A binder for SdpR, a bacterial transcriptional repressor, faces a site of mixed chemistry. Its helices and loops place acidic side chains, which need polar partners, beside hydrophobic ones, which favor close nonpolar company. The binder here is a nanobody, whose three CDR loops and supporting framework must accommodate both. Every structure and change in binding described here is computed by a model that assesses predicted interfaces, not measured.

Target sequence: MPFGDTFKALSDPTRREILSLLRQGSMTAGQIVEHFDTTGATISHHLNILRQAGLIEDRKSGKYIYYELNTTVFQEVLSWLQTLMEEQHHEKDQ

Starting nanobody: QVQLQESGGGLVQAGGSLRLSCAASGTIASSSTMGWYRQAPGKEREFVATIDSDGITLYADSVKGRFTISRDNAKNTVYLQMNSLKPEDTAVYYCAVKERIEDSEDAFEKYWGQGTQVTVSS

Structure prediction before any mutation:
Amino acid sequence: MPFGDTFKALSDPTRREILSLLRQGSMTAGQIVEHFDTTGATISHHLNILRQAGLIEDRKSGKYIYYELNTTVFQEVLSWLQTLMEEQHHEKDQ
Amino acid sequence: QVQLQESGGGLVQAGGSLRLSCAASGTIASSSTMGWYRQAPGKEREFVATIDSDGITLYADSVKGRFTISRDNAKNTVYLQMNSLKPEDTAVYYCAVKERIEDSEDAFEKYWGQGTQVTVSS
Repeated sequence: MPFGDTFKALSDPTRREILSLLRQGSMTAGQIVEHFDTTGATISHHLNILRQAGLIEDRKSGKYIYYELNTTVFQEVLSWLQTLMEEQHHEKDQ
Repeated sequence: QVQLQESGGGLVQAGGSLRLSCAASGTIASSSTMGWYRQAPGKEREFVATIDSDGITLYADSVKGRFTISRDNAKNTVYLQMNSLKPEDTAVYYCAVKERIEDSEDAFEKYWGQGTQVTVSS
């Protein structure tokens, strides 16, 4: 199944909210936690899931790890979805 | 110690607009995040929007595109511009500030305002 891990990662509302933050710039886990009423351990768990699914990347800058979107994966998912929609909805032209 | 004072609530017809303000008195840490929550009668308090010290924002899905959060760091004030108001937006709106405790990544202090009533009539 293509993108199985991607869709599982996107199914959680907290993970989608983390992605919304990262659209606006790279952030450390601590900066992300400030937006949520939950623990840093919970946020770190979500970040691991997002990273394993390829939706975010991490980079070390100084003593901190910064997270940022991997927009290439989003474009691949969108392209795949568009292909499915076109194949199903363009066959009938009566 | 941080004290929060909300203003700008009131009664408005559906489709109208309101602007909420919340001024924080006292010292706010440089890495604070400010936000708005709301509680309708008989429901749990729910998240509306947050904005951090770098201006990064997060919105609840129910208000996205209609509400805009902003902050004035010089005045330690957060704003919520509420457009295209609906009766389901009727609630007490609470200002909140979340500050990091010293150098901890995971230790925060959270302060709440007293709330301001927003009522949207149909």

Residues are numbered sequentially along each chain, not by an antibody scheme. Mutations are always in the nanobody, and each variant is built on and compared with the working design, the best so far.

What happens when Gly55Ser in CDR2 is combined with Arg100Gly in CDR3?

Result: Predicted binding is much weaker, and no reliable pose emerges. Arg100 formed a salt bridge with target Glu34 and lay against target Gly30, hydrogen bonding to its backbone. Glycine has no side chain for this job, a likely cost, although the serine added near target Gln24 may contribute.

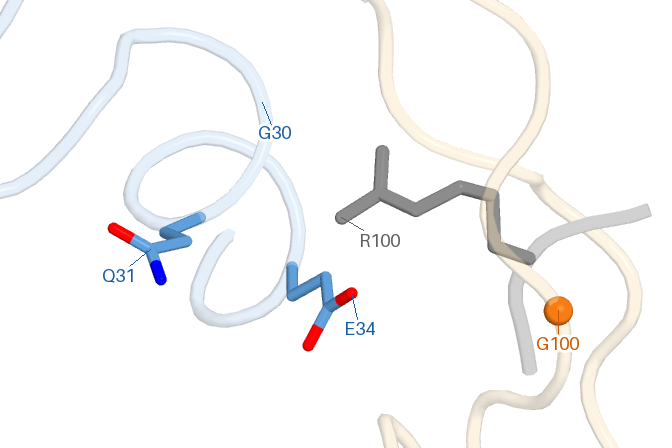
Arg100Gly laid onto the earlier pose near target Gly30, Gln31 and Glu34, with the old side chain gray, the new orange and target residues blue. Dashes in these pictures mark polar contacts in a single prediction; the discussion ignores those that don't recur across predictions.

How does Ile56Thr fare in CDR2?

Result: Computed binding goes down. Ile56 rested against target Leu21, Gln24 and Met27. Threonine keeps Gln24 and Met27 and gains His35, but loses Leu21. Its hydroxyl probably suits this largely hydrophobic patch poorly.

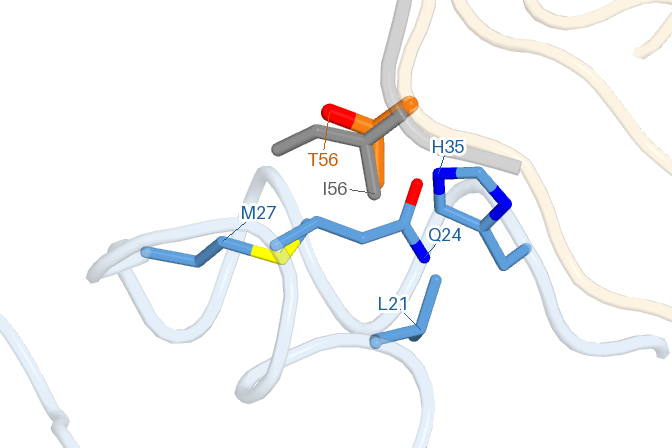
Ile56Thr with target Leu21, Gln24, Met27 and His35.

What about Thr33Val, Asp54Ser and Lys98His, one in each CDR?

Result: This is expected to be a far weaker binder, and its placement is uncertain. Valine cannot repeat Thr33's hydrogen bond to target Glu34, and histidine probably cannot reach the backbone of target Val33 and Phe36 as Lys98 did. Asp54 only grazed target Gln31. The individual costs cannot be separated.

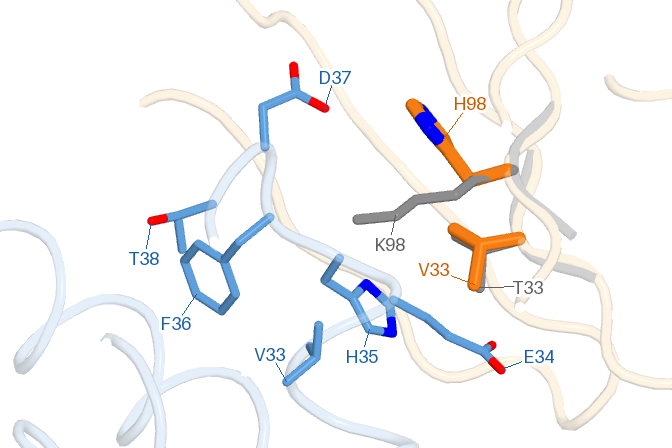
Lys98His and Thr33Val laid onto the earlier pose, beside target residues Val33 through Thr38.

How do the conservative mutations Ile51Leu, Lys98Arg and Asp106Glu perform together?

Result: The variant is inferior by the score. Arg98 still lies against target Glu34 and bonds to the Phe36 backbone, but the bond to Val33 is gone, suggesting that lysine's compact tip fits better. Position 51 remains marginal, while Glu106 settles against target Gly40; either could also affect the outcome.

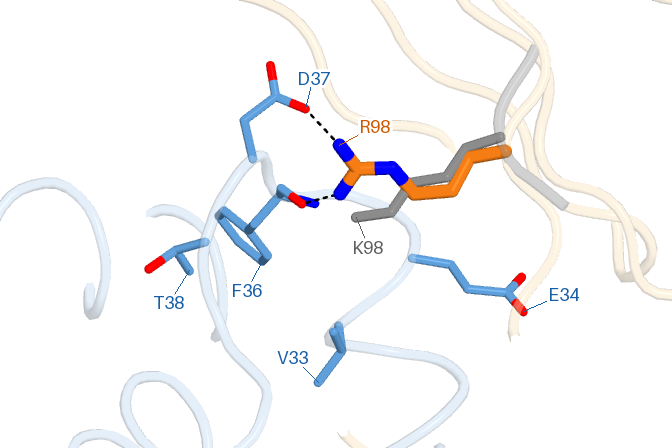
Lys98Arg with target Val33, Glu34, Phe36, Asp37 and Thr38.

What does Thr50Leu do in CDR2?

Result: It is predicted to be severely damaging, leaving no trustworthy pose. Thr50 hydrogen bonded to target His35. Leucine removes the hydroxyl and adds bulk, and either could explain the loss.

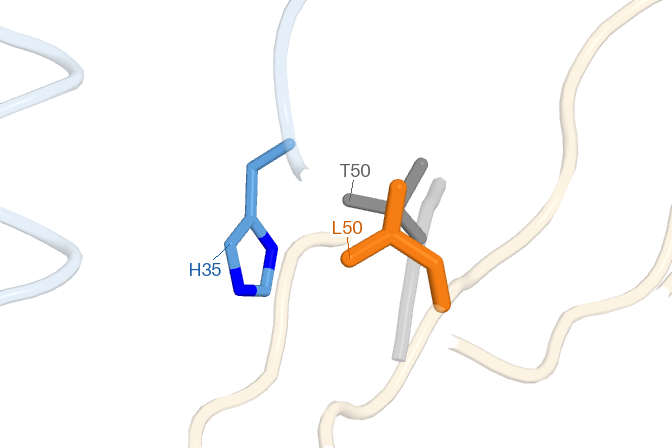
Thr50Leu beside target His35.

What follows from reversing a charge in CDR3 with Glu102Arg?

Result: Predicted binding is stronger, and this becomes the working design. Neither residue touches the target consistently, so contacts do not explain the gain. Longer-range attraction to the acidic site is one possibility.

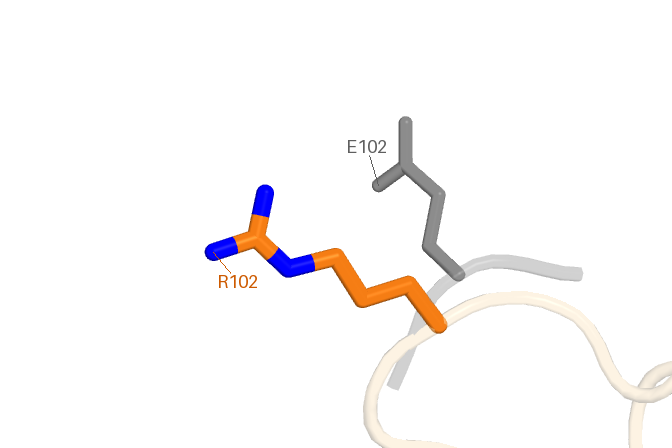
Glu102Arg, with no target residue close enough to draw.

How does the model respond to Leu58Val in CDR2?

Result: Computed binding drops sharply, with no dependable pose. Leu58 nestled against target Glu17, Leu21 and Phe36. Valine is also hydrophobic, but is shorter and branches nearer the backbone, so it probably cannot fill the same space.

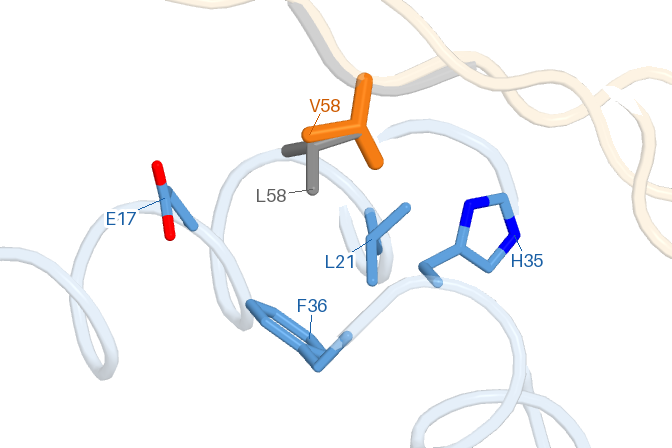
Leu58Val laid onto the earlier pose, with target Glu17, Leu21, His35 and Phe36.

And if Leu58Asn is joined by Glu105Tyr and Phe108Met in CDR3?

Result: The variant is far inferior by the score and cannot be placed with confidence. Asparagine brings a polar amide to leucine's hydrophobic position. Methionine replaces the ring that covered target Val33 and Glu34, and tyrosine adds bulk where Glu105 met target Gly30. Any of these could be costly.

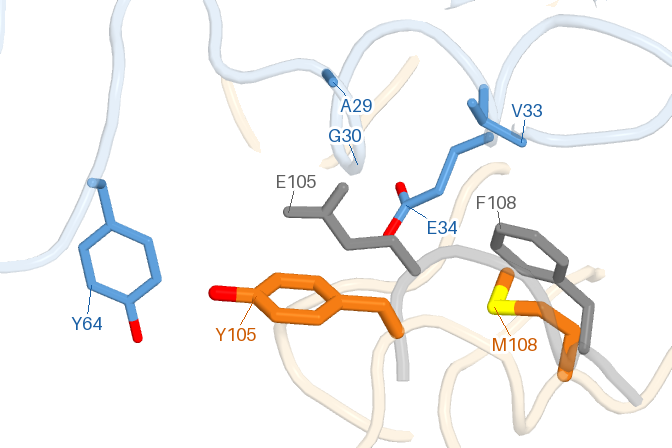
Phe108Met and Glu105Tyr laid onto the earlier pose, with target Ala29, Gly30, Val33, Glu34 and Tyr64.

What comes of pairing Asp54Glu with Asp106Leu?

Result: Predicted binding is much weaker. In the working design, Asp54 hydrogen bonds to target Gln31, which the longer glutamate only brushes. Leu106 gains contact with target Gly40, so a new contact alone does not ensure improvement.

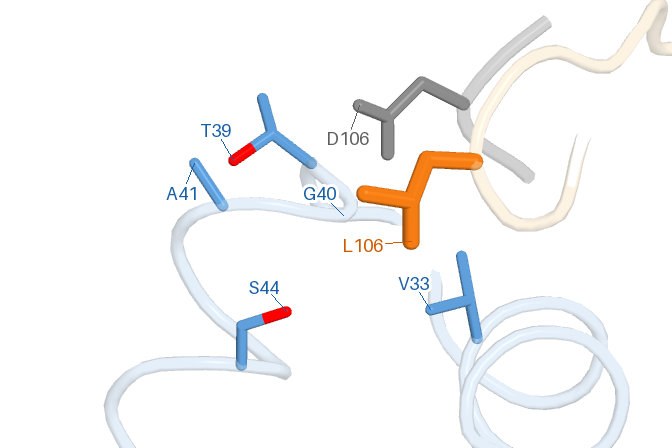
Asp106Leu with target Val33, Thr39, Gly40, Ala41 and Ser44.

What is the effect of Ser31Gly in CDR1 with Asp52Gly in CDR2?

Result: The pair is predicted to be highly damaging, and the pose becomes uncertain. Ser31 scarcely reached target Glu34, whereas Asp52 lay against target His35 and hydrogen bonded to it. Losing Asp52 seems the likelier cause, though glycines may also loosen the loops.

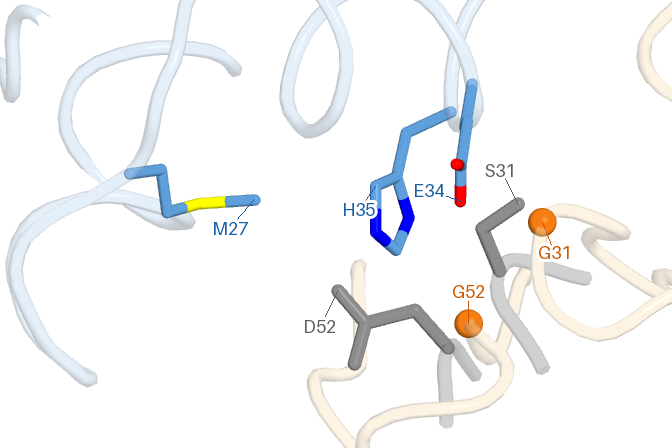
Asp52Gly and Ser31Gly with target Met27, Glu34 and His35.

How do Ile56Thr and Leu58Asn behave alongside Lys110Tyr in CDR3?

Result: Computed binding falls steeply, and no convincing pose is found. Both hydrophobic side chains around target Leu21 become polar, and tyrosine cannot replace Lys110's salt bridge with target Asp37. The bridge's own worth remains unresolved.

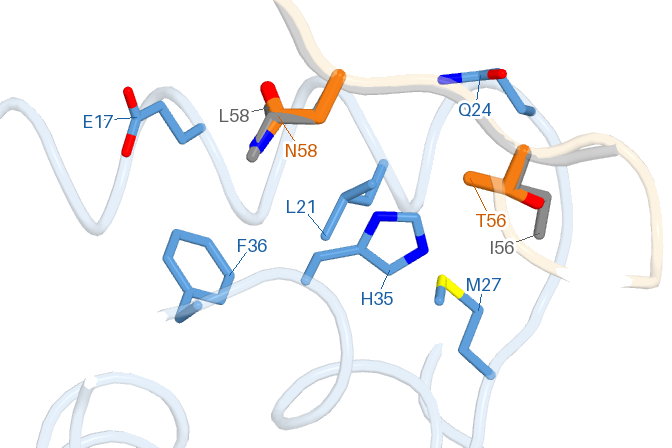
Leu58Asn and Ile56Thr laid onto the earlier pose, with target Glu17, Leu21, Gln24, Met27, His35 and Phe36.

What happens with Asp54Arg and Ile101Val?

Result: The variant is superior by the score, and both mutations enter the working design. Arg54 trades aspartate's bond to target Gln31 for one to the backbone of target Ser26, while position 101 has no lasting contact. Elsewhere, Arg100 no longer rests on target Gly30, and the binder's Asp52 sits near the like-charged target Glu34. Arginine's reach and charge may outweigh these costs, but Val101 could share the credit.

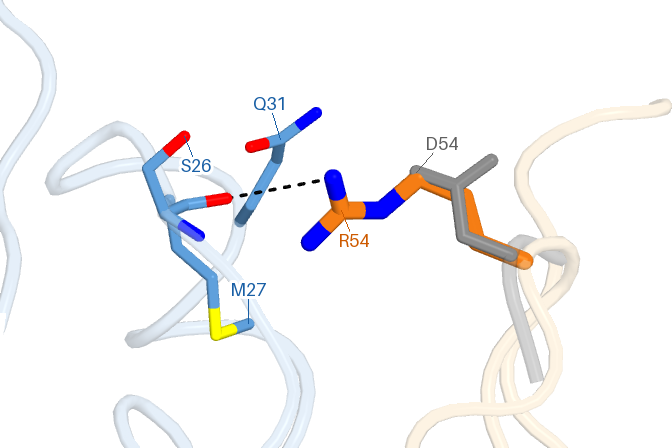
Asp54Arg with target Ser26, Met27 and Gln31.

Where do Thr33Val, Asp52Ser and Arg54Asn lead?

Result: A weaker binder is expected. Val33 lies against target Glu34 and His35 but lacks threonine's hydrogen bond. Ser52 removes the like-charge pairing yet hardly reaches His35, and Asn54 loses the bond to target Ser26. Together, the lost polar contacts appear to outweigh any relief.

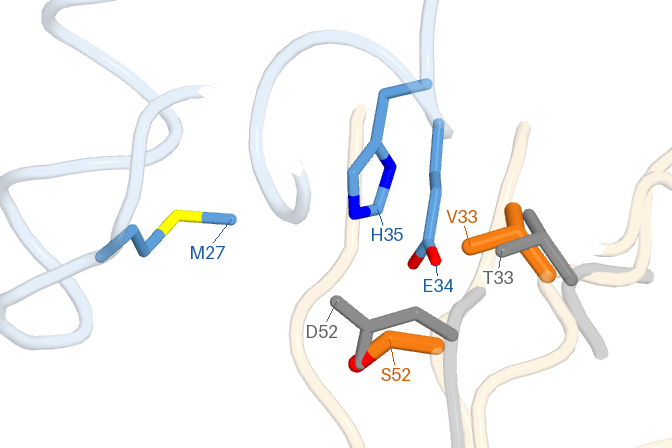
Asp52Ser and Thr33Val with target Met27, Glu34 and His35.

What does the extra methyl group of Ser31Thr do?

Result: It is predicted to be tolerated, with essentially no change, and is not carried forward. Both residues merely skim target Glu34. Elsewhere, framework Tyr37 gains a hydrogen bond to target Asp37, while Ile56 loses touch with target Leu21.

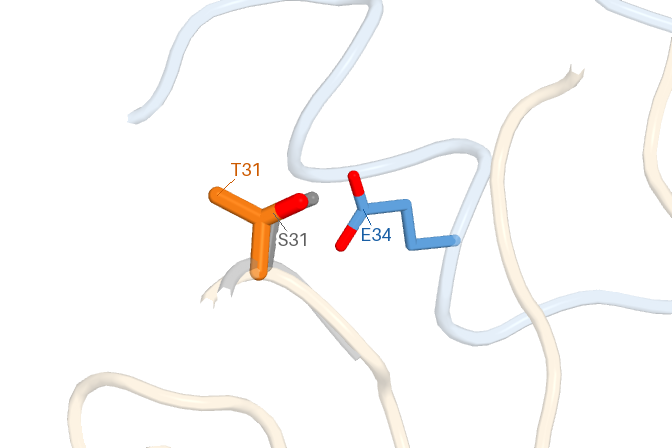
Ser31Thr beside target Glu34.

How do Ile51Val, Thr57Ser and Arg100Trp fare together?

Result: Predicted binding is far weaker. Tryptophan gives up arginine's salt bridge to target Glu34 and its bond to the Gly30 backbone. Ser57 keeps its backbone hydrogen bond to target Gln24 but loses the side-chain one, and Ile56 slips off target Leu21. Position 51 stays peripheral. As with glycine, losing Arg100 is a plausible but unisolated cause.

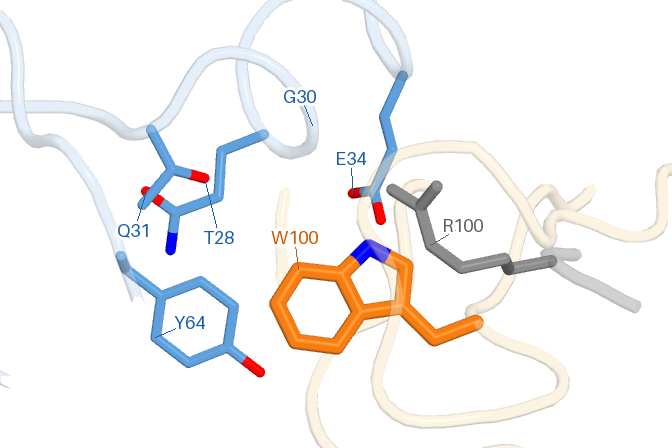
Arg100Trp with target Thr28, Gly30, Gln31, Glu34 and Tyr64.

What does Lys98Ser do by itself?

Result: Computed binding goes down heavily. Lys98 bonded to the backbone of target Phe36, whereas serine only just reaches target Glu34. Thr33 gains contact with target His35 and Asp52's like-charge pairing disappears, without compensating. This position appears to need lysine's length and charged tip.

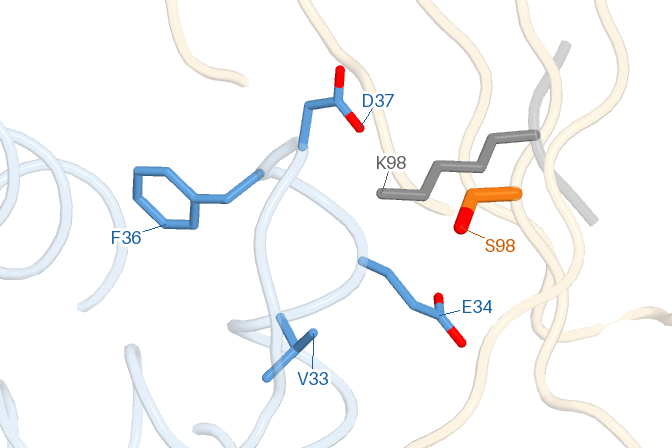
Lys98Ser with target Val33, Glu34, Phe36 and Asp37.

What about Ile28Val, Ile56Val and Glu99Gln, spread across the CDRs?

Result: The combination is predicted to be advantageous and becomes the working design. Val56 keeps contact with target Leu21, Gln24 and Met27. Valine resembles threonine in shape, which suggests that polarity was Thr56's problem. Positions 28 and 99 stay clear of the target, and Arg54 leaves target Ser26 to lie against Gln31. These contacts do not clearly explain the gain; removing Glu99's negative charge may help.

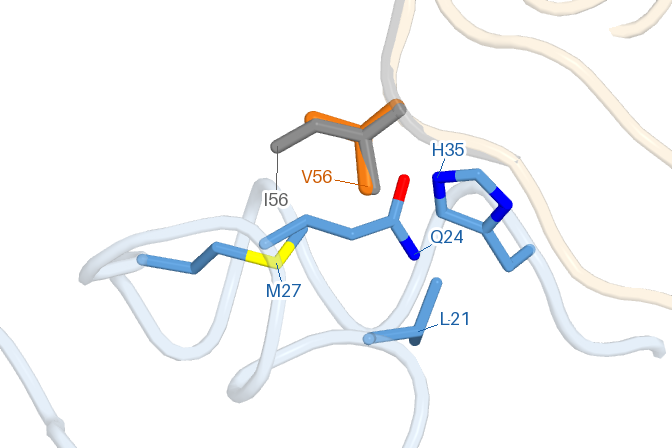
Ile56Val with target Leu21, Gln24, Met27 and His35.

How does the larger side chain of Leu58Trp fare?

Result: A much weaker binder is expected, with no credible pose. The rigid indole probably overfills leucine's place against target Glu17, Leu21 and Phe36. Since valine also fared badly, shape seems to matter as well as hydrophobicity.

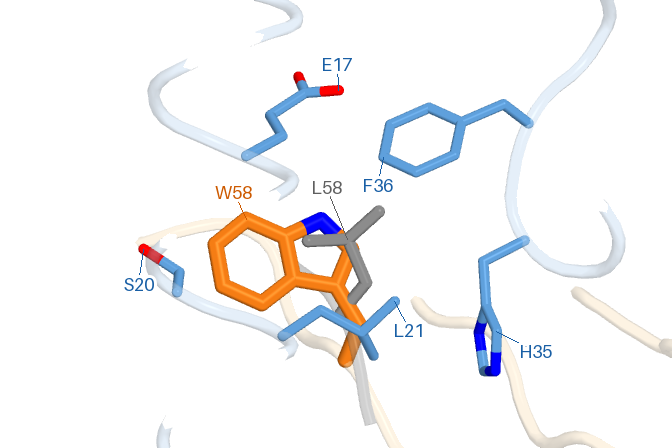
Leu58Trp with target Glu17, Ser20, Leu21, His35 and Phe36.

The best design overall carries Ile28Val, Asp54Arg, Ile56Val, Glu99Gln, Ile101Val and Glu102Arg. Its predicted binding is far stronger than that of the starting nanobody, and its interface is modelled with confidence.

Final nanobody: QVQLQESGGGLVQAGGSLRLSCAASGTVASSSTMGWYRQAPGKEREFVATIDSRGVTLYADSVKGRFTISRDNAKNTVYLQMNSLKPEDTAVYYCAVKQRVRDSEDAFEKYWGQGTQVTVSS

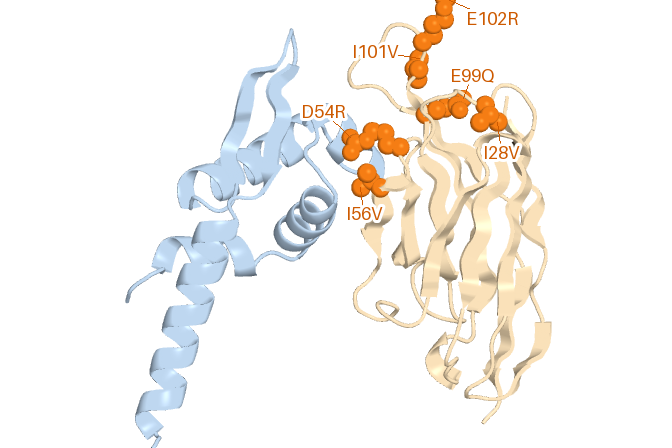
The final complex, with the target pale blue, the binder pale orange and side chains that differ from the start as orange spheres.

For the hydrophobic patch around SdpR's Leu21, the predictions favor leucine at binder position 58 and a nonpolar valine or isoleucine at 56. For its polar stretch, they favor Thr50 and Asp52 facing target His35, Thr33 and Arg100 engaging target Glu34, and Lys98 reaching the exposed target backbone. The binder's Thr57, Phe108 and Lys110 complete the interface at target Gln24, Val33 and Asp37, respectively. The single mutations argue most directly for Thr50, Leu58, Lys98 and a nonpolar residue at 56.

The predictions disfavor resizing Leu58, making position 56 polar, shortening Lys98 or stripping away the hydrogen-bonding groups that face target Glu34 and His35. Every predicted improvement removed an acidic residue at or beyond the edge of the interface, so a less negative periphery seems favored, although only Glu102Arg shows this in isolation.